Design review of a minibinder for a Spiroplasma GNAT acetyltransferase

The target is a GNAT family acetyltransferase from Spiroplasma, or possibly one domain of it.

Target sequence: MEGINFRAVFNVDNKLFFDALLVRKKVFVDEQNVDITEEIDDFDDKAYHVVGYLLNEAVCCARIYSNDNKWYWGRIAVLGKYRGKKIGNKLMDFLKDFSKKELSLHEVYIHAQNYAVNFYEKNGFKKISDVYMDTNIEHVDMKLLIENED

The starting design is a helical minibinder of 66 residues: QEEEEEDKEIEIIMMIFLIIFGKMYKKLKKIVDESGNSEEAMLLLKDFKKIYKKIKKIFKKFAEEQ

Computed backbone of the complex, before any changes:
Amino acid sequence: MEGINFRAVFNVDNKLFFDALLVRKKVFVDEQNVDITEEIDDFDDKAYHVVGYLLNEAVCCARIYSNDNKWYWGRIAVLGKYRGKKIGNKLMDFLKDFSKKELSLHEVYIHAQNYAVNFYEKNGFKKISDVYMDTNIEHVDMKLLIENED
Amino acid sequence: QEEEEEDKEIEIIMMIFLIIFGKMYKKLKKIVDESGNSEEAMLLLKDFKKIYKKIKKIFKKFAEEQ
Repeated sequence: MEGINFRAVFNVDNKLFFDALLVRKKVFVDEQNVDITEEIDDFDDKAYHVVGYLLNEAVCCARIYSNDNKWYWGRIAVLGKYRGKKIGNKLMDFLKDFSKKELSLHEVYIHAQNYAVNFYEKNGFKKISDVYMDTNIEHVDMKLLIENED
Repeated sequence: QEEEEEDKEIEIIMMIFLIIFGKMYKKLKKIVDESGNSEEAMLLLKDFKKIYKKIKKIFKKFAEEQ
């Protein structure tokens, strides 16, 4: 937990994005069997990519992107051997801080898989939809209000 | 262990190639839209989309064989 360093870089032409793909590939493709050709999408080259490092090892990732005047967090993943060590919570803290301070956001959205709803609720997200099916996996939309002090 | 790491790097490179091709398609589409959709430009865009789909199938097949 201590010693984790978070960095964020915009777009895909950088080493941080390569590191994010390593984490995404291990979690979404290898573990969850997402089609390798569908894991990447058109938002990647217009997103902020976030990676958490222990020393020089990428151990978690996320991305922040805009769609239809809403801002989303997505591709949130922690490598299996680093789960249960509160790294996910540290990642949420960084994303909140980055969203507030660097992007001046008042709210963010996620398309959460239903199994992770409790984790997101503990991090301040609230459900804003009923459960729905997408690609045979239960999802729910969630929203986080980011407090800004003027 | 080294072999497993090399396979993972190859698959990441494949994902990056798909991102690059997707960006090229978007740039071509913008050029075609701005040029008034000439028949030659539309054929180029159509051919590029076909190539993109074929590369995608090749990468998917490669990943499934791993």

The site on the target has a helical part, made of F17, F18, L21, L22, K25, K26 and D30, and a loop part, made of N11, V12, the stretch from D35 to D42, D44 and D45. Every structure and effect described here is a prediction, and none rests on a binding measurement.

The first variant combines I19→V in the binder's first helix with K60→E in its second, and is predicted to bind worse than the starting design. Neither design can be placed reliably on the target, so contacts offer no explanation, and the effects of the two mutations cannot be separated.

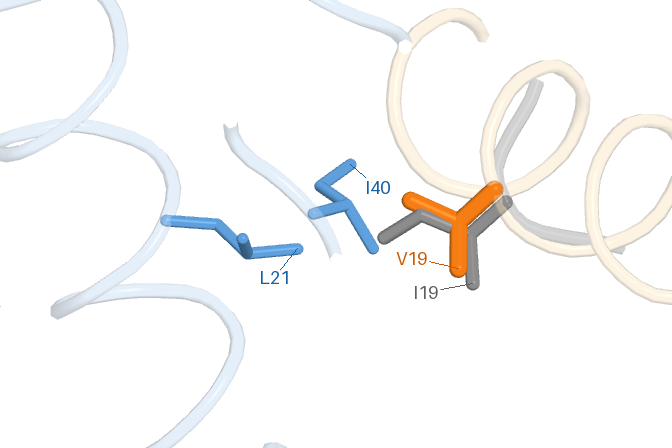
I19→V near target L21 and I40, with the old binder laid onto the new pose, the old side chain in gray, the new one in orange and target residues in blue. Each close-up shows one of several predicted models, with close polar atoms joined by dashes; the text goes by what most predictions agree on, which may be fewer bonds.

E11→M, in the first helix of the starting design, is computed to be unfavorable. It exchanges a negative charge for a flexible hydrophobic side chain, but the binding mode remains uncertain, so no lost interaction can be identified.

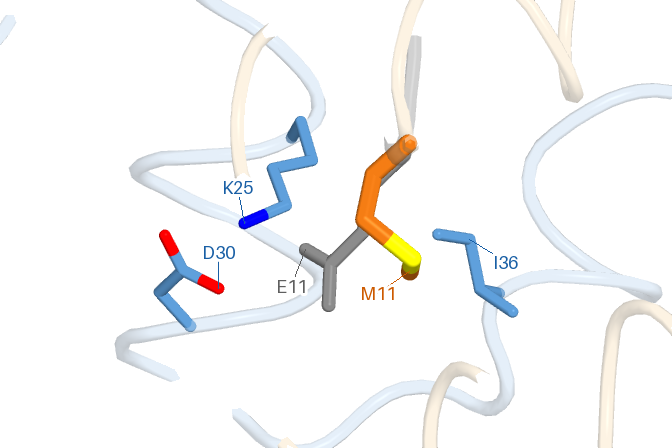
E11→M with target K25, D30 and I36.

With L18→K, also in the first helix, predicted binding is worse than at the start. A charged side chain may be a poor substitute for leucine here, although there is no dependable model of the complex to confirm this.

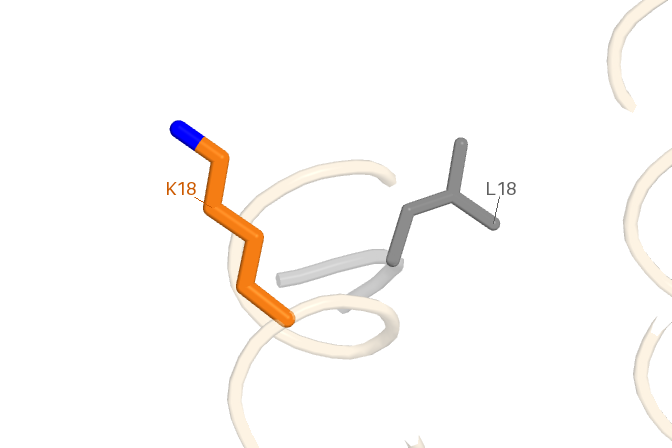
L18→K, with the old binder laid onto the new pose and no target residue near enough to draw.

The first-helix pair M15→Q and L18→F is computed to be unfavorable too. Glutamine adds polarity and phenylalanine adds rigid bulk. Either could be responsible, and the binder's placement is still unresolved.

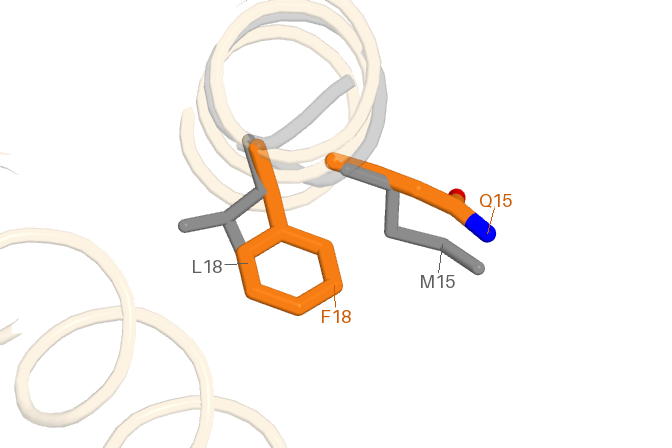
M15→Q and L18→F, with the old binder laid onto the new pose and no target residue near enough to draw.

L18→S is predicted to bind worse than the starting design, again without trustworthy contacts. Since lysine and serine both fall short of leucine, binder position 18 seems to prefer a hydrophobic side chain.

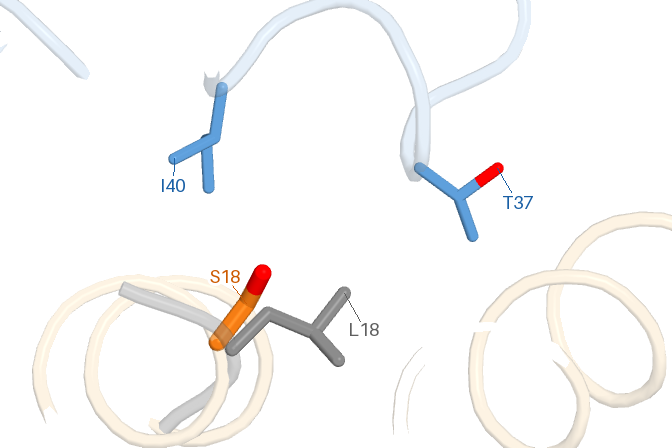
L18→S with target T37 and I40.

In the second helix, K56→A comes out as unfavorable in the prediction and is dropped. It removes a long, positively charged side chain, but the complex is too uncertain to show what that costs.

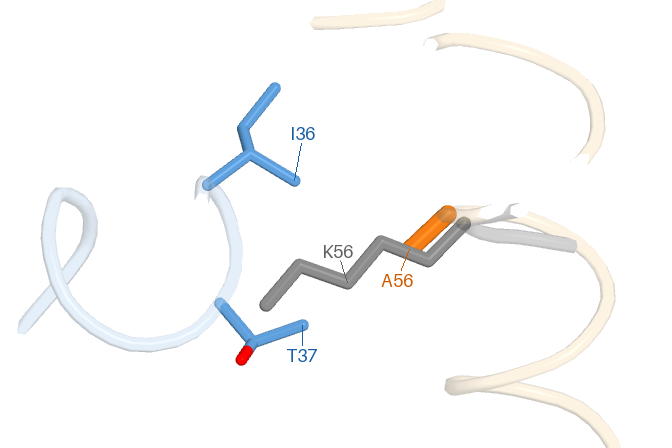
K56→A near target I36 and T37, with the old binder laid onto the new pose.

I12→A, in the first helix, gives a variant predicted to bind worse. Most of a hydrophobic side chain is cut away, and no clear binding mode emerges. The starting design remains the best design so far.

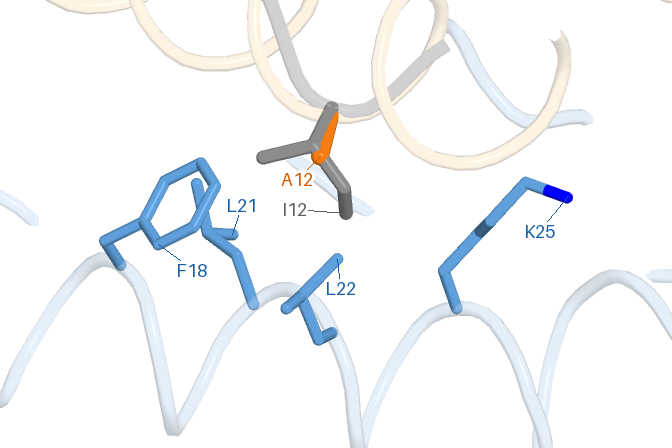
I12→A with target F18, L21, L22 and K25.

I12→V, at the same position, is predicted to bind better and becomes the best design so far. The binder now takes up a well-defined position, with its V12 resting against target F18, L21, L22 and K25. Valine is one carbon smaller than isoleucine and two larger than alanine. The likely reading is that this largely hydrophobic patch is selective for size, with isoleucine crowding it and alanine leaving it underfilled.

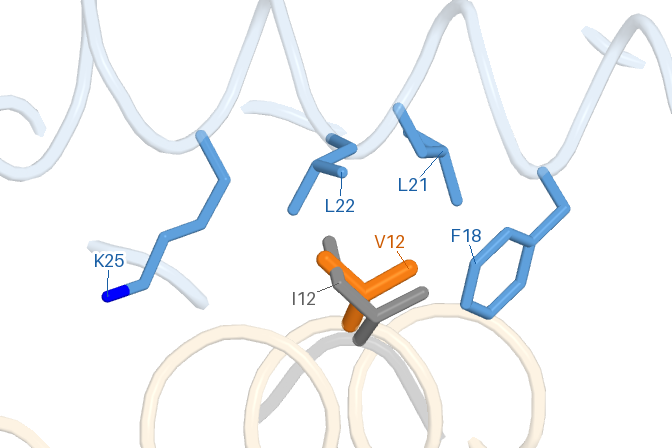
I12→V with target F18, L21, L22 and K25.

I19→V, now made alone, is computed to be favorable and is kept. Binder I19 lies against target F17 and I40, and the valine retains both while adding target V12. Further along the helix, binder K23 gains a hydrogen bond to target N11, and binder K26 gains one to the backbone of target D42. The smaller side chain may let the helix settle closer. The earlier variant with this mutation also carried K60→E and lacked I12→V, and either difference could account for its opposite outcome.

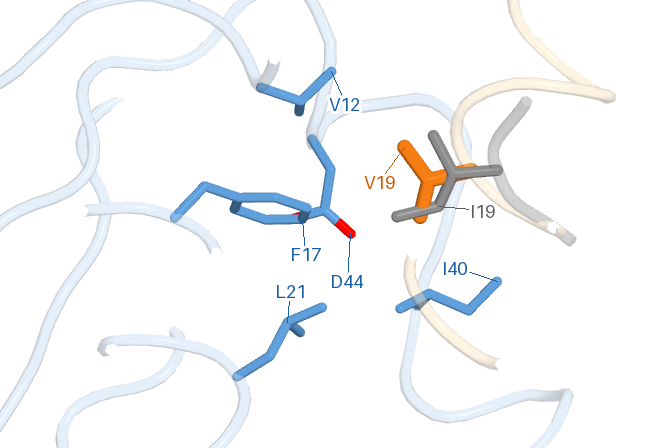
I19→V with target V12, F17, L21, I40 and D44.

Early in the first helix, K8→E improves predicted binding and is carried forward. The lysine only grazes target K25 and K26, which share its charge. The glutamate lies against target L22, K25 and K26 and forms a salt bridge with that K25. This attraction appears to outweigh the nearby negative charge of target D30, as well as the lost contacts of binder V12 with target K25 and of binder L18 with target I40.

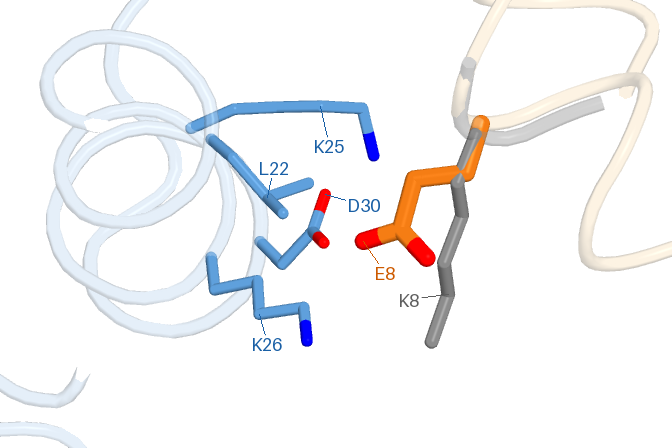
K8→E with target L22, K25, K26 and D30.

Together, E11→K and L18→V are predicted to bind far worse, and neither is kept. Beforehand, binder E11 touches target I36 and forms a salt bridge with target K25, while binder L18 meets target T37. Afterwards the binder has no reliable placement at all. A lysine facing target K25 would turn attraction into repulsion, and valine may be too short to reach the loop, but this variant does not show how the loss is shared.

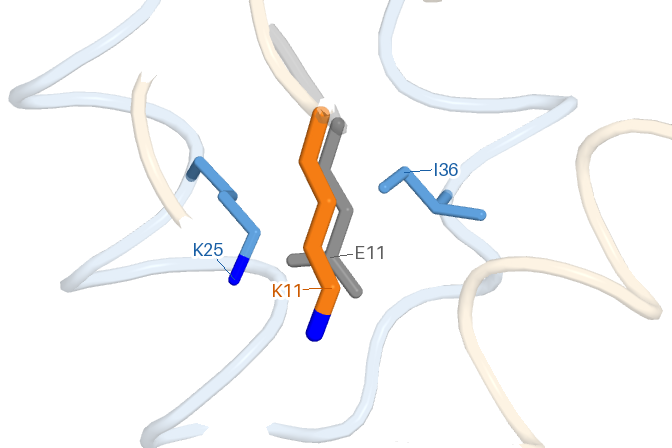
E11→K with target K25 and I36.

K26→Y, later in the first helix, leaves predicted binding about the same and is not adopted. The lysine contacts target D42, hydrogen bonds to its backbone and forms a salt bridge with target D45. Tyrosine also touches and hydrogen bonds to target D42, but the salt bridge goes, as does the contact of binder E8 with target L22. The ring's fit against the loop may offset these losses.

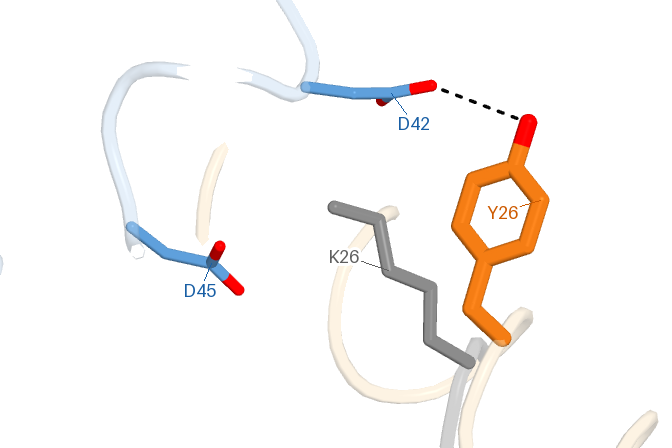
K26→Y with target D42 and D45.

Y52→M, in the second helix, is computed to be roughly neutral, so the tyrosine stays. It only brushes target I40, and methionine makes no lasting contact with the target, although binder L18 regains target I40. Binder position 52 appears peripheral to the interface.

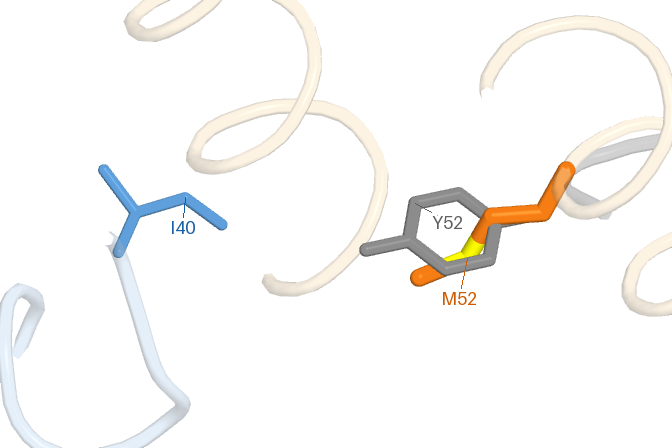
Y52→M with target I40.

Near the end of the second helix, A63→E is predicted to bind worse and is set aside. Both side chains contact target I36, and binder K60 gains a contact with target T37, so the contacts alone do not explain the result. A carboxylate may be poorly suited to a hydrophobic residue within an acidic loop.

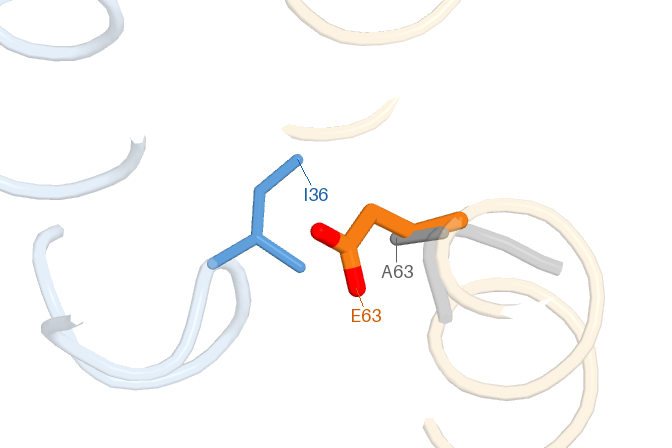
A63→E with target I36.

Combining V19→I with A63→Q is computed to be strongly unfavorable, and the best design so far stands. In that design, binder V19 sits against target V12, F17 and I40, and binder A63 against target I36, whereas the variant loses any well-defined binding mode. Both mutations add bulk where the smaller residue has already fared better, so crowding at either position is plausible.

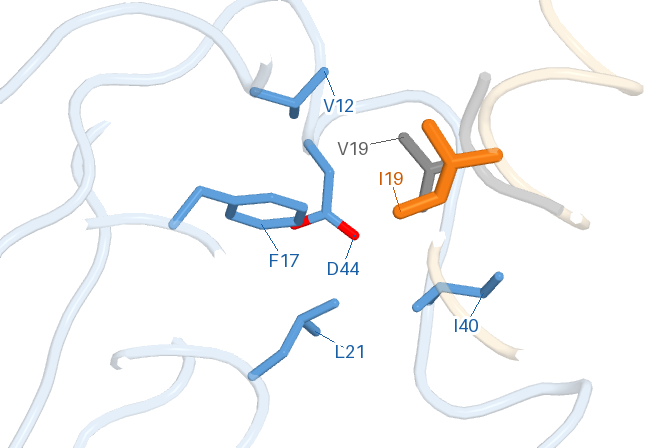
V19→I with target V12, F17, L21, I40 and D44.

The variant with I13→L and G22→R, both in the first helix, is predicted to bind better, and both mutations are retained. Leucine rests on target F18, which the isoleucine scarcely reaches. Arginine forms a salt bridge with target D42 where glycine has no consistent contact, and binder L18 recovers target I40. Both new residues also generally favor a helix more than those they replace. Packing, charge pairing and helix stability may all contribute, and neither mutation can be credited alone.

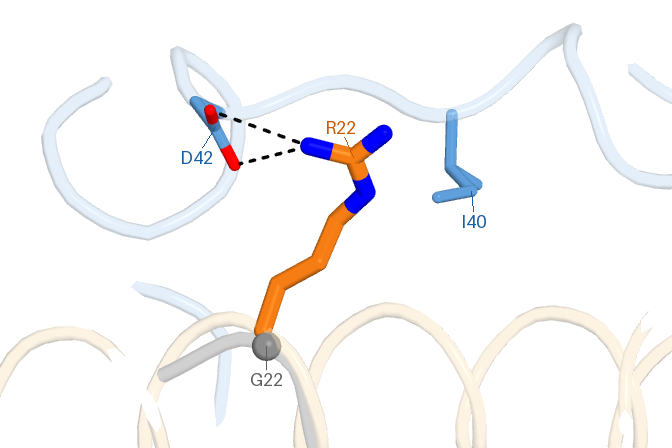
G22→R with target I40 and D42.

E8→F makes predicted binding worse, and the glutamate is kept. The ring covers the same target L22, K25 and K26 and removes the like charge beside target D30, but it cannot form the salt bridge with target K25. Binder I16 also loses touch with target F17. Since glutamate outperforms both lysine and phenylalanine, negative charge seems to matter more here than covering the surface.

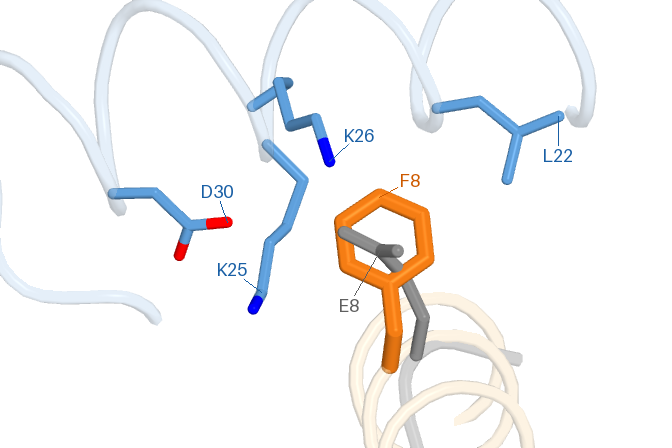
E8→F with target L22, K25, K26 and D30.

E8→D with K26→R is computed to be favorable, and both are adopted. The shorter aspartate gives up glutamate's close packing but keeps the salt bridge with target K25, and it is still near target D30. Arginine loses lysine's hydrogen bond to the backbone of target D42, but lies against that residue and forms salt bridges with both it and target D45. Its broad guanidinium group plausibly suits these neighboring carboxylates, although the share of each mutation is unknown.

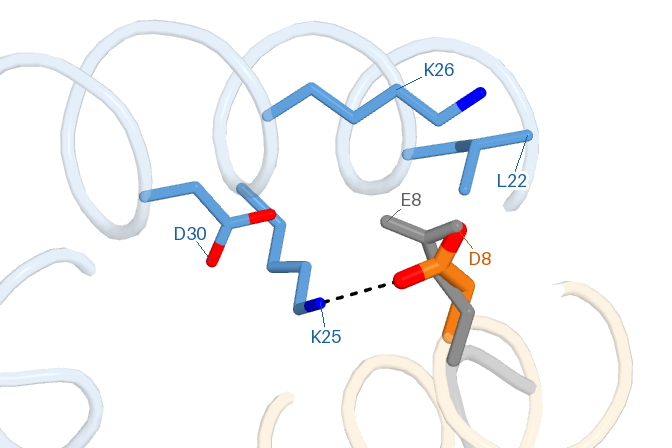
E8→D with target L22, K25, K26 and D30.

This last variant is the best design overall. It differs from the start by K8→D, I12→V, I13→L, I19→V, G22→R and K26→R, and is predicted to bind far better, with a confidently modelled interface.

Final sequence: QEEEEEDDEIEVLMMIFLVIFRKMYRKLKKIVDESGNSEEAMLLLKDFKKIYKKIKKIFKKFAEEQ

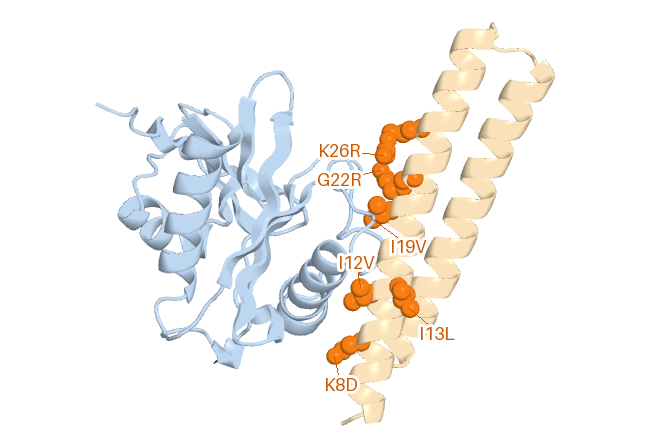
The whole final complex, with the target in pale blue, the binder in pale orange and the side chains that differ from the start as orange spheres.

The predictions favor a binder whose first helix lays a hydrophobic stripe across target F17, F18, L21, L22 and I40. Binder V12, L13, M15, I16, L18 and V19 form that stripe. Size appears to matter, since valine is preferred to isoleucine at binder positions 12 and 19, and also to alanine at 12. The case for binder L13, M15 and I16 rests mainly on modelled contacts, as none is varied alone.

They also favor complementary charges at either end of the stripe. Acidic residues at binder positions 8 and 11 pair with target K25, and arginines at 22 and 26 face the patch formed by target D42 and D45, although tyrosine does about as well as lysine at 26. The second helix follows the acidic loop, with binder K56 pairing with target E38, binder K60 with target D35, and the small binder A63 resting on target I36.

On the binder, the computed results argue against lysine or phenylalanine at position 8, losing the acid at 11, lysine or serine at 18, alanine at 56 and glutamate at 63. The predicted preference is for closely fitted hydrophobic side chains in the middle of the interface, with matching charges around them.